User: The target is Mini-ribonuclease 3 from Bacillota: MQRDLQESRGRLSAGPDIEQPEQLPALILAYIGDAVFSLHVRASMLSVEANKVQVLHTLLARMASAGMQAQALYAVEAAGLTEQEQAIVRRGRNAKGRVPRNAKVADYRASTALEALLGFLYLSGRQERLRQILGQLVDCMCEAMASETEGSLRT

The starting design is a 64-residue minibinder: MSKEIKEALEELKESHEELREMREEVRKTGSQRAKFALMIQASSIPVLQQEIKDMIEKEEEEQQ

Backbone model:
Amino acid sequence: MQRDLQESRGRLSAGPDIEQPEQLPALILAYIGDAVFSLHVRASMLSVEANKVQVLHTLLARMASAGMQAQALYAVEAAGLTEQEQAIVRRGRNAKGRVPRNAKVADYRASTALEALLGFLYLSGRQERLRQILGQLVDCMCEAMASETEGSLRT
Amino acid sequence: MSKEIKEALEELKESHEELREMREEVRKTGSQRAKFALMIQASSIPVLQQEIKDMIEKEEEEQQ
């Protein structure tokens, strides 16, 4: 009863009537996962004092880039995925979406796989696992941005 | 070089120095707030660099 009420309040964000989200095409899962990631980043920026909108847009674009998301996926995989999560990631990597002309194919396919994983976790209601994975992405991206700035200072 | 551009270049240098302090805060606390503060600061640098580039281009156009 109390558990049902709490799950009901979160169901609007999980999408109502999707019984088997693993059955959705990988590109549709990635479509949802892109929004999940963007919302998480934007909401998390509220914990820090306001900045110029251009700075916030720049951060979101850097975190959403194919290269950054590919690095983060490798870190998430190294931390360990369940067999079902691994299957979703494989489907995302193998999805036949149009690759942008300026992107490395491997990075773009890894970013699609990461977004498919996020979409799957969101639509299946696995909120604790989603939070854990999003935290791992943030950790990796923060380390990458810190290292990138270190290299700039040496010149 | 105008005083405005020189002050902006100094702000850019200070932004890099602030990042070093933020890395230490992330290392000490591990907090998500500290991580996002660092990433926001790191993302302000290219915005400031573009503003400086625009200032330089405008001054060069006015001197021609």
């Amino acid at each position: 009863m109390q558990r049902d009420l709490q799950e009901s309040r979160g169901r609007l964000s999980a999408g109502p009537d999707i019984e088997q989200p693993e059955q959705l095409p990988a590109l549709i899962l990635a479509y949802i996962g892109d929004a999940v990631f963007s919302l998480h980043v934007r909401a998390s920026m509220l914990s820090v004092e306001a900045n110029k909108v251009q700075v916030l847009h720049t951060l979101l674009a850097r975190m959403a880039s194919a290269g950054m998301q590919a690095q983060a996926l490798y870190a998430v995989e190294a931390a360990g995925l369940t067999e079902q999560e691994q299957a979703i990631v494989r489907r995302g990597r193998n999805a036949k979406g149009r690759v942008p002309r300026n992107a490395k194919v491997a990075d773009y396919r890894a970013s699609t796989a990461l977004e498919a994983l996020l979409g799957f976790l969101y639509l299946s209601g696995r909120q604790e696992r989603l939070r854990q994975i999003l935290g791992q992405l943030v950790d990796c991206m923060c380390e990458a941005m810190a290292s990138e700035t270190e290299g700039s200072l040496r010149t | 070089m105008s005083k405005e551009i020189k002050e902006a270049l100094e702000e850019l240098k200070e932004s890099h120095e602030e990042l070093r302090e933020m890395r230490e805060e992330v290392r000490k606390t591990g907090s998500q707030r500290a991580k996002f503060a660092l990433m926001i600061q790191a993302s302000s640098i290219p915005v400031l660099q573009q503003e400086i580039k625009d200032m330089i281009e405008k001054e060069e156009e006015e001197q021609q």

Where do they meet?

Advisor: The site is mostly helical, spanning parts of target His40 to Met63 and Val138 to Leu153. The binder's second helix lays Phe36, Met39 and Ile40 against largely nonpolar surface, while its first helix reaches the stretch from target Ala146 to Leu153. All structures and outcomes here are computed, not measured.

User: What does P46A do?

Advisor: Predicted affinity increases. This second-helix position only grazes the target, at Thr58 before and Arg62 afterward, but binder Ala42 and Ile45 now reach target Thr149, and binder Arg23 hydrogen-bonds to Ser147. Removing proline probably lets the helix sit more regularly. This design becomes the parent.

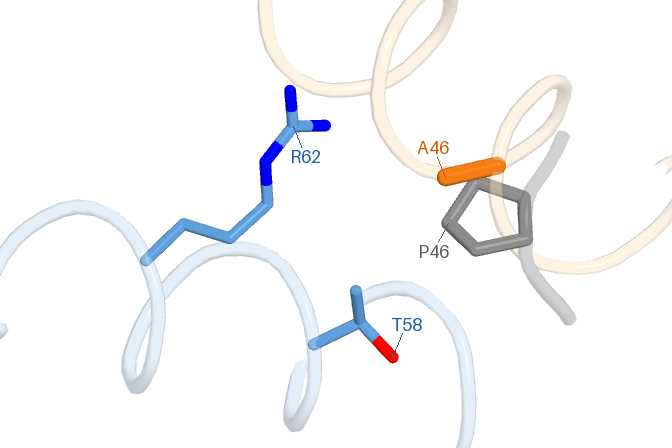
P46A near target Thr58 and Arg62, with the old side chain gray, the new one orange and target residues blue. These views use one predicted model apiece and draw its polar contacts as dashes; the text follows the consensus of the predictions, so the two can differ.

User: And S44K?

Advisor: Predicted affinity is about the same. The lysine keeps contact with target Val55 and hydrogen-bonds to Asn51, while binder Ser43 loses its bond to target Arg62, perhaps an even trade. The parent stays.

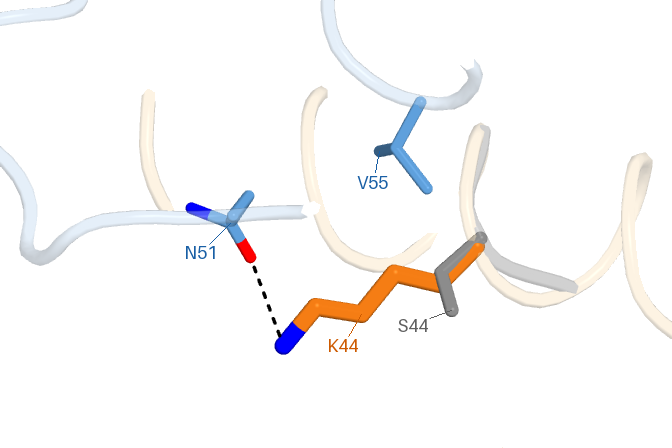
S44K beside target Asn51 and Val55.

User: How does R20Y+R33Q+K35M+A37I fare?

Advisor: Its predicted affinity is lower. Binder Met35 still lies against target Val138 and Cys142 but cannot form lysine's salt bridge to Asp139, and binder Gln33 lacks arginine's hydrogen bond to the Ser47 backbone. Those polar losses may matter, though no change is isolated.

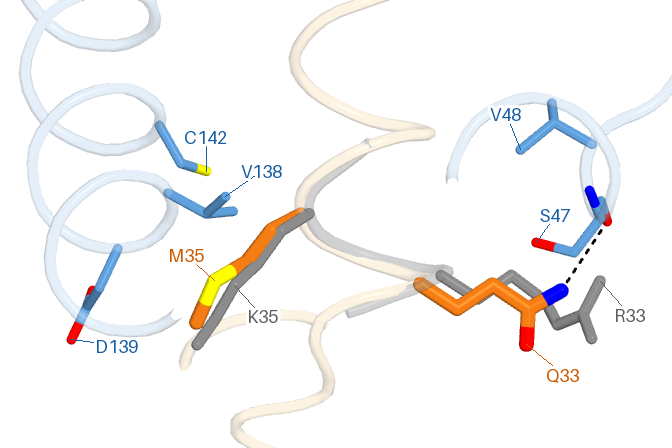
K35M and R33Q with target Ser47, Val138, Asp139 and Cys142.

User: What about H16D+L19F+M39I+A42E?

Advisor: Predicted affinity decreases sharply, and the binder cannot be placed reliably. In the parent, Met39 nestles among target Leu59, Met63, Met141, Cys142 and Met145, with binder Ala42 close by. Branched isoleucine or charged glutamate may fit poorly there, but the first-helix changes could also contribute.

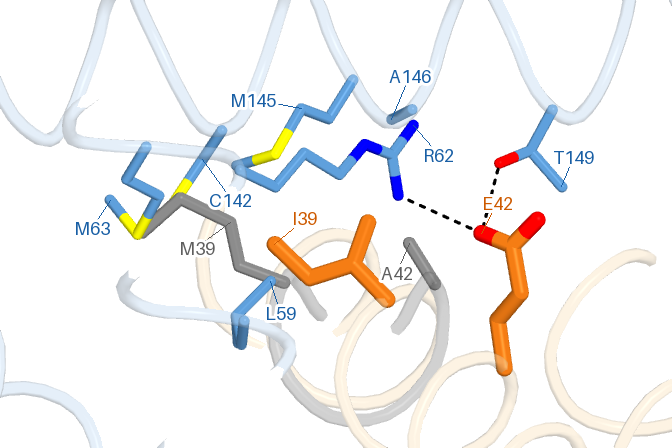
M39I and A42E amid target Leu59, Arg62, Met63, Met145 and Thr149.

User: And K35V alone?

Advisor: Predicted affinity is far lower, with no dependable binding arrangement. Lysine's long stem rests on target Val138 and Cys142 while its tip pairs with Asp139. Valine lacks both reach and charge, and suits a helix less well, which plausibly explains the loss.

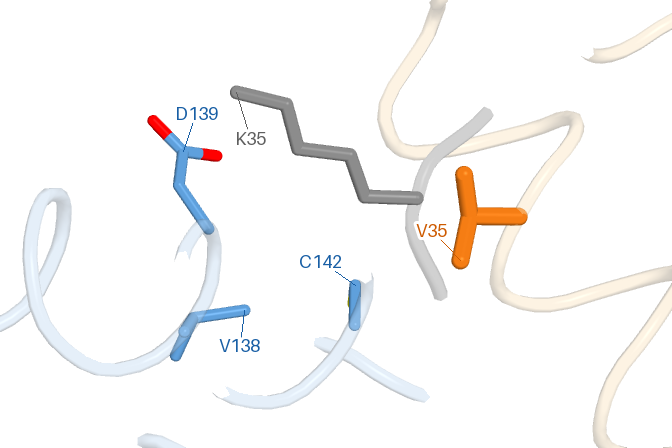
K35V by target Val138, Asp139 and Cys142.

User: What happens with L19T+F36H+I40W+A46W?

Advisor: There is a large decrease in predicted affinity. Both tryptophans find target surface, but binder Thr19 lets go of target Thr149, and binder His36 gains hydrogen bonds while losing phenylalanine's contacts with Val41, Met63 and Val138. Added bulk apparently fails to compensate for weaker nonpolar packing elsewhere.

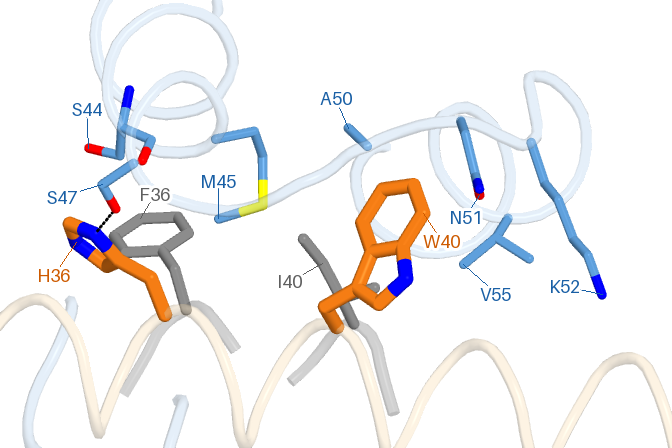
I40W and F36H near target Ser44, Met45, Ser47, Lys52 and Val55.

User: How about R23Q+L38S+I45V+Q49H?

Advisor: Predicted affinity is much lower. Binder Gln23 forfeits the salt bridges to target Glu143 and Glu150. Binder positions 38, 45 and 49 also disengage, leaving target Cys142 and Ala146, Thr149, and Ser152 respectively. Any of these losses could be responsible.

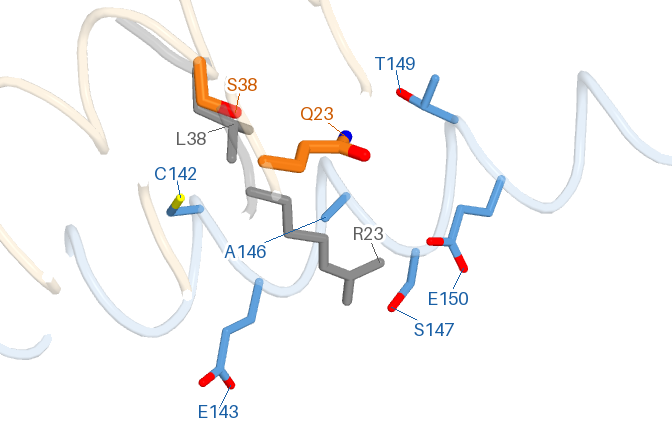
R23Q and L38S with target Cys142, Glu143, Ala146 and Glu150.

User: What does I45T do?

Advisor: It greatly decreases predicted affinity. Threonine still touches target Thr149, but binder Ala42 no longer does, binder Ser43 leaves Thr58, and binder Arg23 loses its bond to Ser147. The larger, nonpolar isoleucine may help seat the surrounding helix.

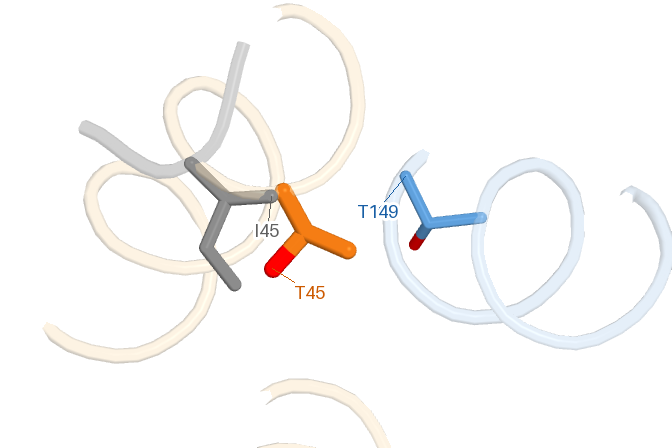
I45T next to target Thr149.

User: And R23E+R33N+K35G+Q49S?

Advisor: Predicted affinity is far lower. Binder Glu23 puts a negative charge near target Glu150, where arginine forms a salt bridge. Binder Gly35 gives up the pairing with Asp139, and binder Ser49 the bond to Ser152. Poor charge matching is a likely contributor, and glycine may also loosen the helix.

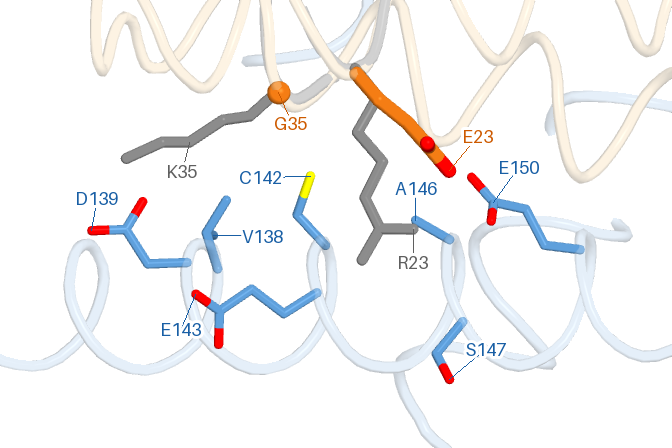
R23E and K35G near target Asp139, Cys142, Glu143 and Glu150.

User: What comes of H16F?

Advisor: Predicted affinity hardly moves. Either ring on the first helix rests against target Thr149 and Leu153. Binder Ser43 loses its bond to target Arg62 at no evident cost. The parent still carries only P46A.

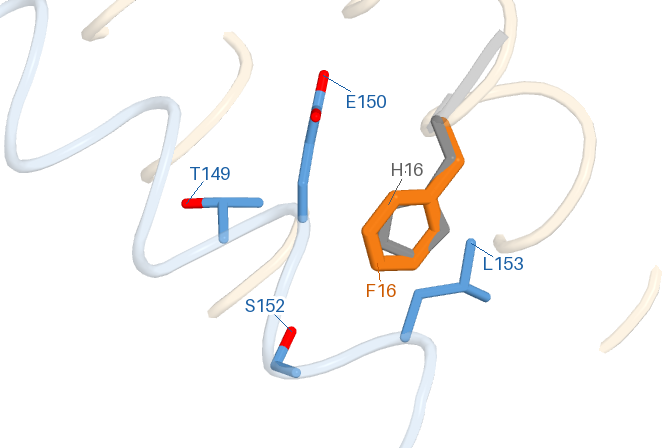
H16F beside target Thr149 and Leu153.

User: How does R33K+F36I+A42Q+S44G compare?

Advisor: Predicted affinity decreases. Binder Ile36 trades target Val41 and Met63 for Met45 and Val48, and binder Gly44 scarcely reaches Val55. Binder Gln42 hydrogen-bonds to Thr149, but the first helix loses contact with that residue, Glu143 and Ala146. The binder may be shifting, though which change drives this is unclear.

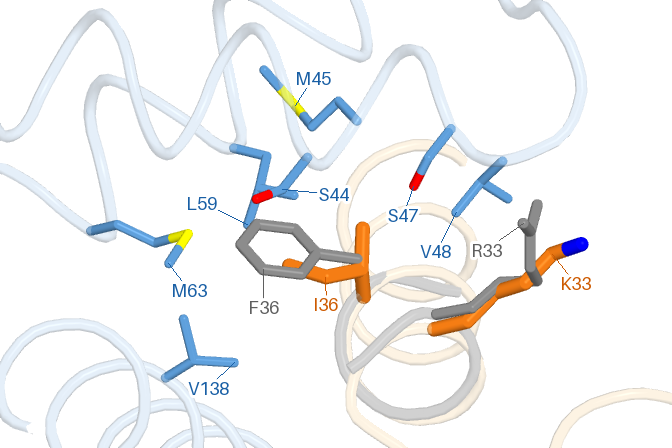
F36I and R33K with target Met45, Ser47, Val48, Met63 and Val138.

User: What about Q32L+L38V+S43T+V47I?

Advisor: Predicted affinity is higher. Binder Leu32 settles onto target Ser44 and Val138, where glutamine only skims the surface. Binder Thr43 keeps serine's hydrogen bond to Arg62 and adds Val55, while binder Val38 and Ile47 lose Ala146 and Thr58 respectively. Better nonpolar fit may explain the gain, but the credit belongs to the set, which joins P46A in the new parent.

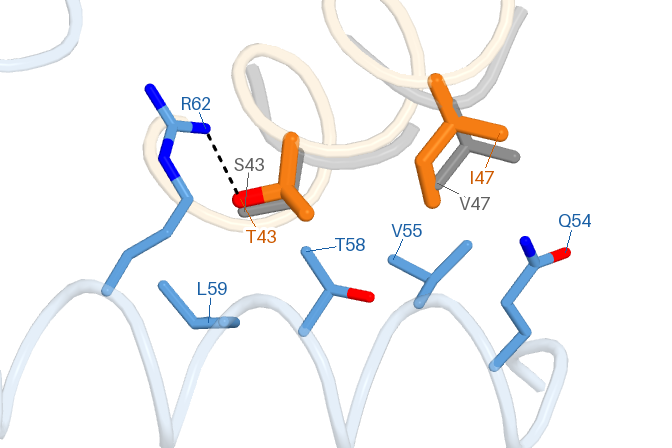
S43T and V47I against target Gln54, Val55, Thr58, Leu59 and Arg62.

User: What does S44K do on this parent?

Advisor: Predicted affinity stays level. Lysine again hydrogen-bonds to target Asn51 and leans on Val55, while binder Ile40 loses Asn51. An extra hydrogen bond need not help, and the change is not kept.

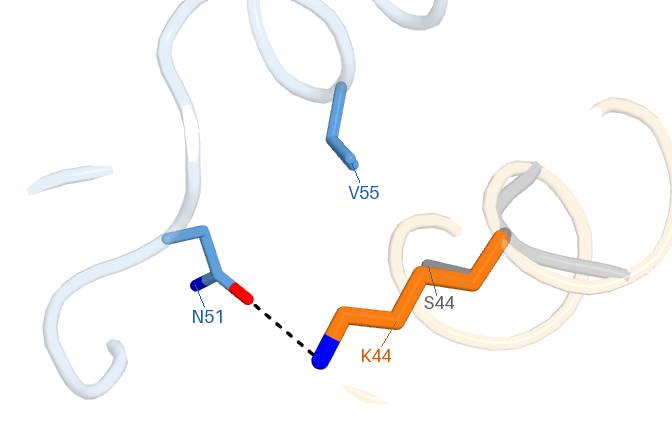
S44K with target Asn51 and Val55.

User: And H16F+R20F+R23L+R33K?

Advisor: Predicted affinity is roughly unchanged, so the parent stands. Binder Leu23 retains target Ala146 but loses the salt bridges, while binder Phe20 now lies against Glu150. Packing may offset the lost charge pairing, so Arg23 is replaceable in this combination.

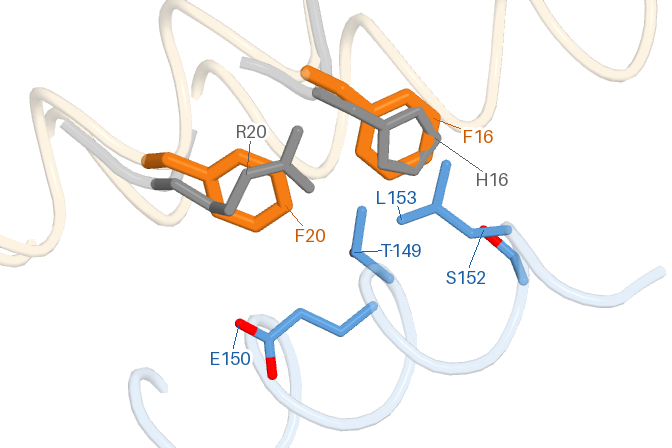
H16F and R20F near target Thr149, Glu150 and Leu153.

User: What about R33K by itself?

Advisor: It makes little difference to predicted affinity and is not carried forward. Lysine stays against target Ser47 without arginine's hydrogen bond to its backbone, suggesting that bond contributes little.

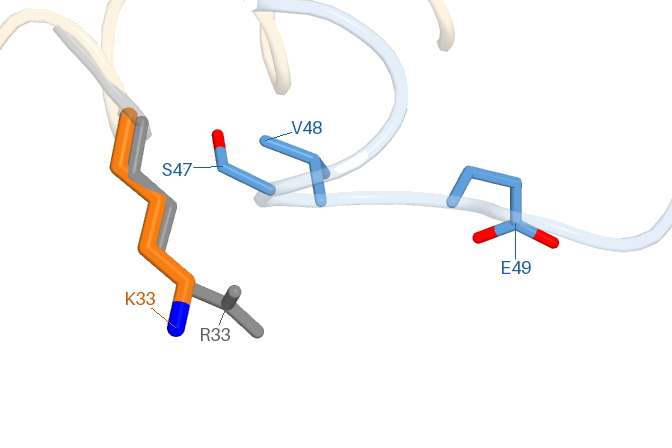
R33K beside target Ser47, Val48 and Glu49.

User: And H16F alone on this parent?

Advisor: Predicted affinity holds steady. Phenylalanine covers target Thr149 and Leu153 as histidine does, so ring polarity seems unimportant here. The parent keeps histidine.

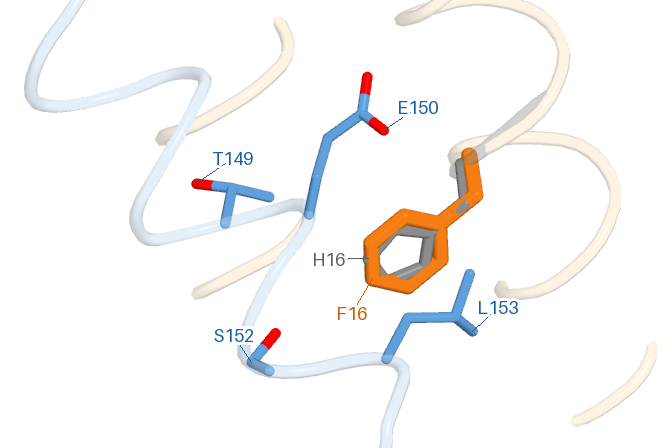
H16F with target Thr149 and Leu153.

User: How does F36M fare?

Advisor: Predicted affinity is similar, and the parent stays. Methionine keeps target Ser44 and Met45 but loses Val41, Met63 and Val138, while binder Ile40 gains Leu56. The contacts do not readily explain this tolerance.

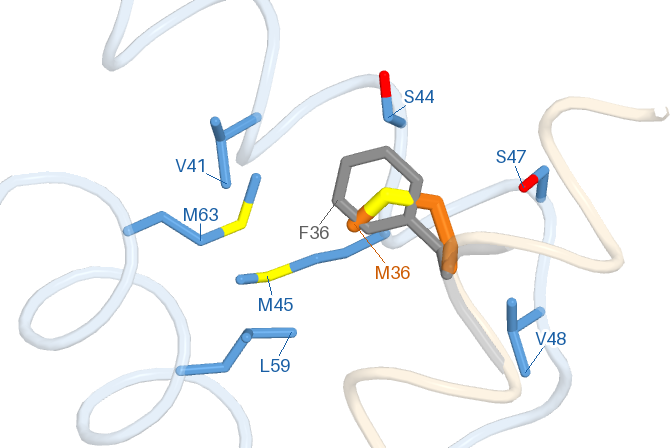
F36M among target Val41, Ser44, Met45 and Met63.

User: Which design is best overall?

Advisor: The one carrying Q32L+L38V+S43T+P46A+V47I has far higher predicted affinity than the start and a confidently modelled interface. Its sequence is: MSKEIKEALEELKESHEELREMREEVRKTGSLRAKFAVMIQATSIAILQQEIKDMIEKEEEEQQ

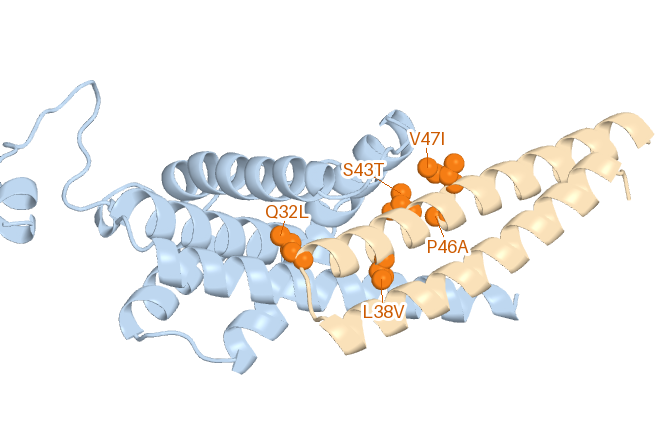
The final complex, with the target pale blue, the binder pale orange and side chains that differ from the start as orange spheres.

User: What does this target want from a binder?

Advisor: The predictions favor a largely nonpolar face on the binder's second helix: Leu32, phenylalanine or methionine at 36, Val38, Met39, Ile40, Ile45 and Ile47, with a small residue at 42 and alanine rather than proline at 46. Binder Thr43 combines packing with a hydrogen bond to target Arg62. Positive side chains suit the acidic stretch, with binder Lys35 meeting target Asp139 and binder Arg23 meeting Glu143 and Glu150, although nonpolar packing may substitute for the latter. Binder positions 16, 33 and 44 tolerate some variation.

The clearest things the predictions disfavor are valine at binder position 35 and threonine at 45. Less certainly, since the evidence comes from combined changes, they argue against negative charge at 23, small polar residues at 19 or 38, histidine at 36 and larger side chains at 42.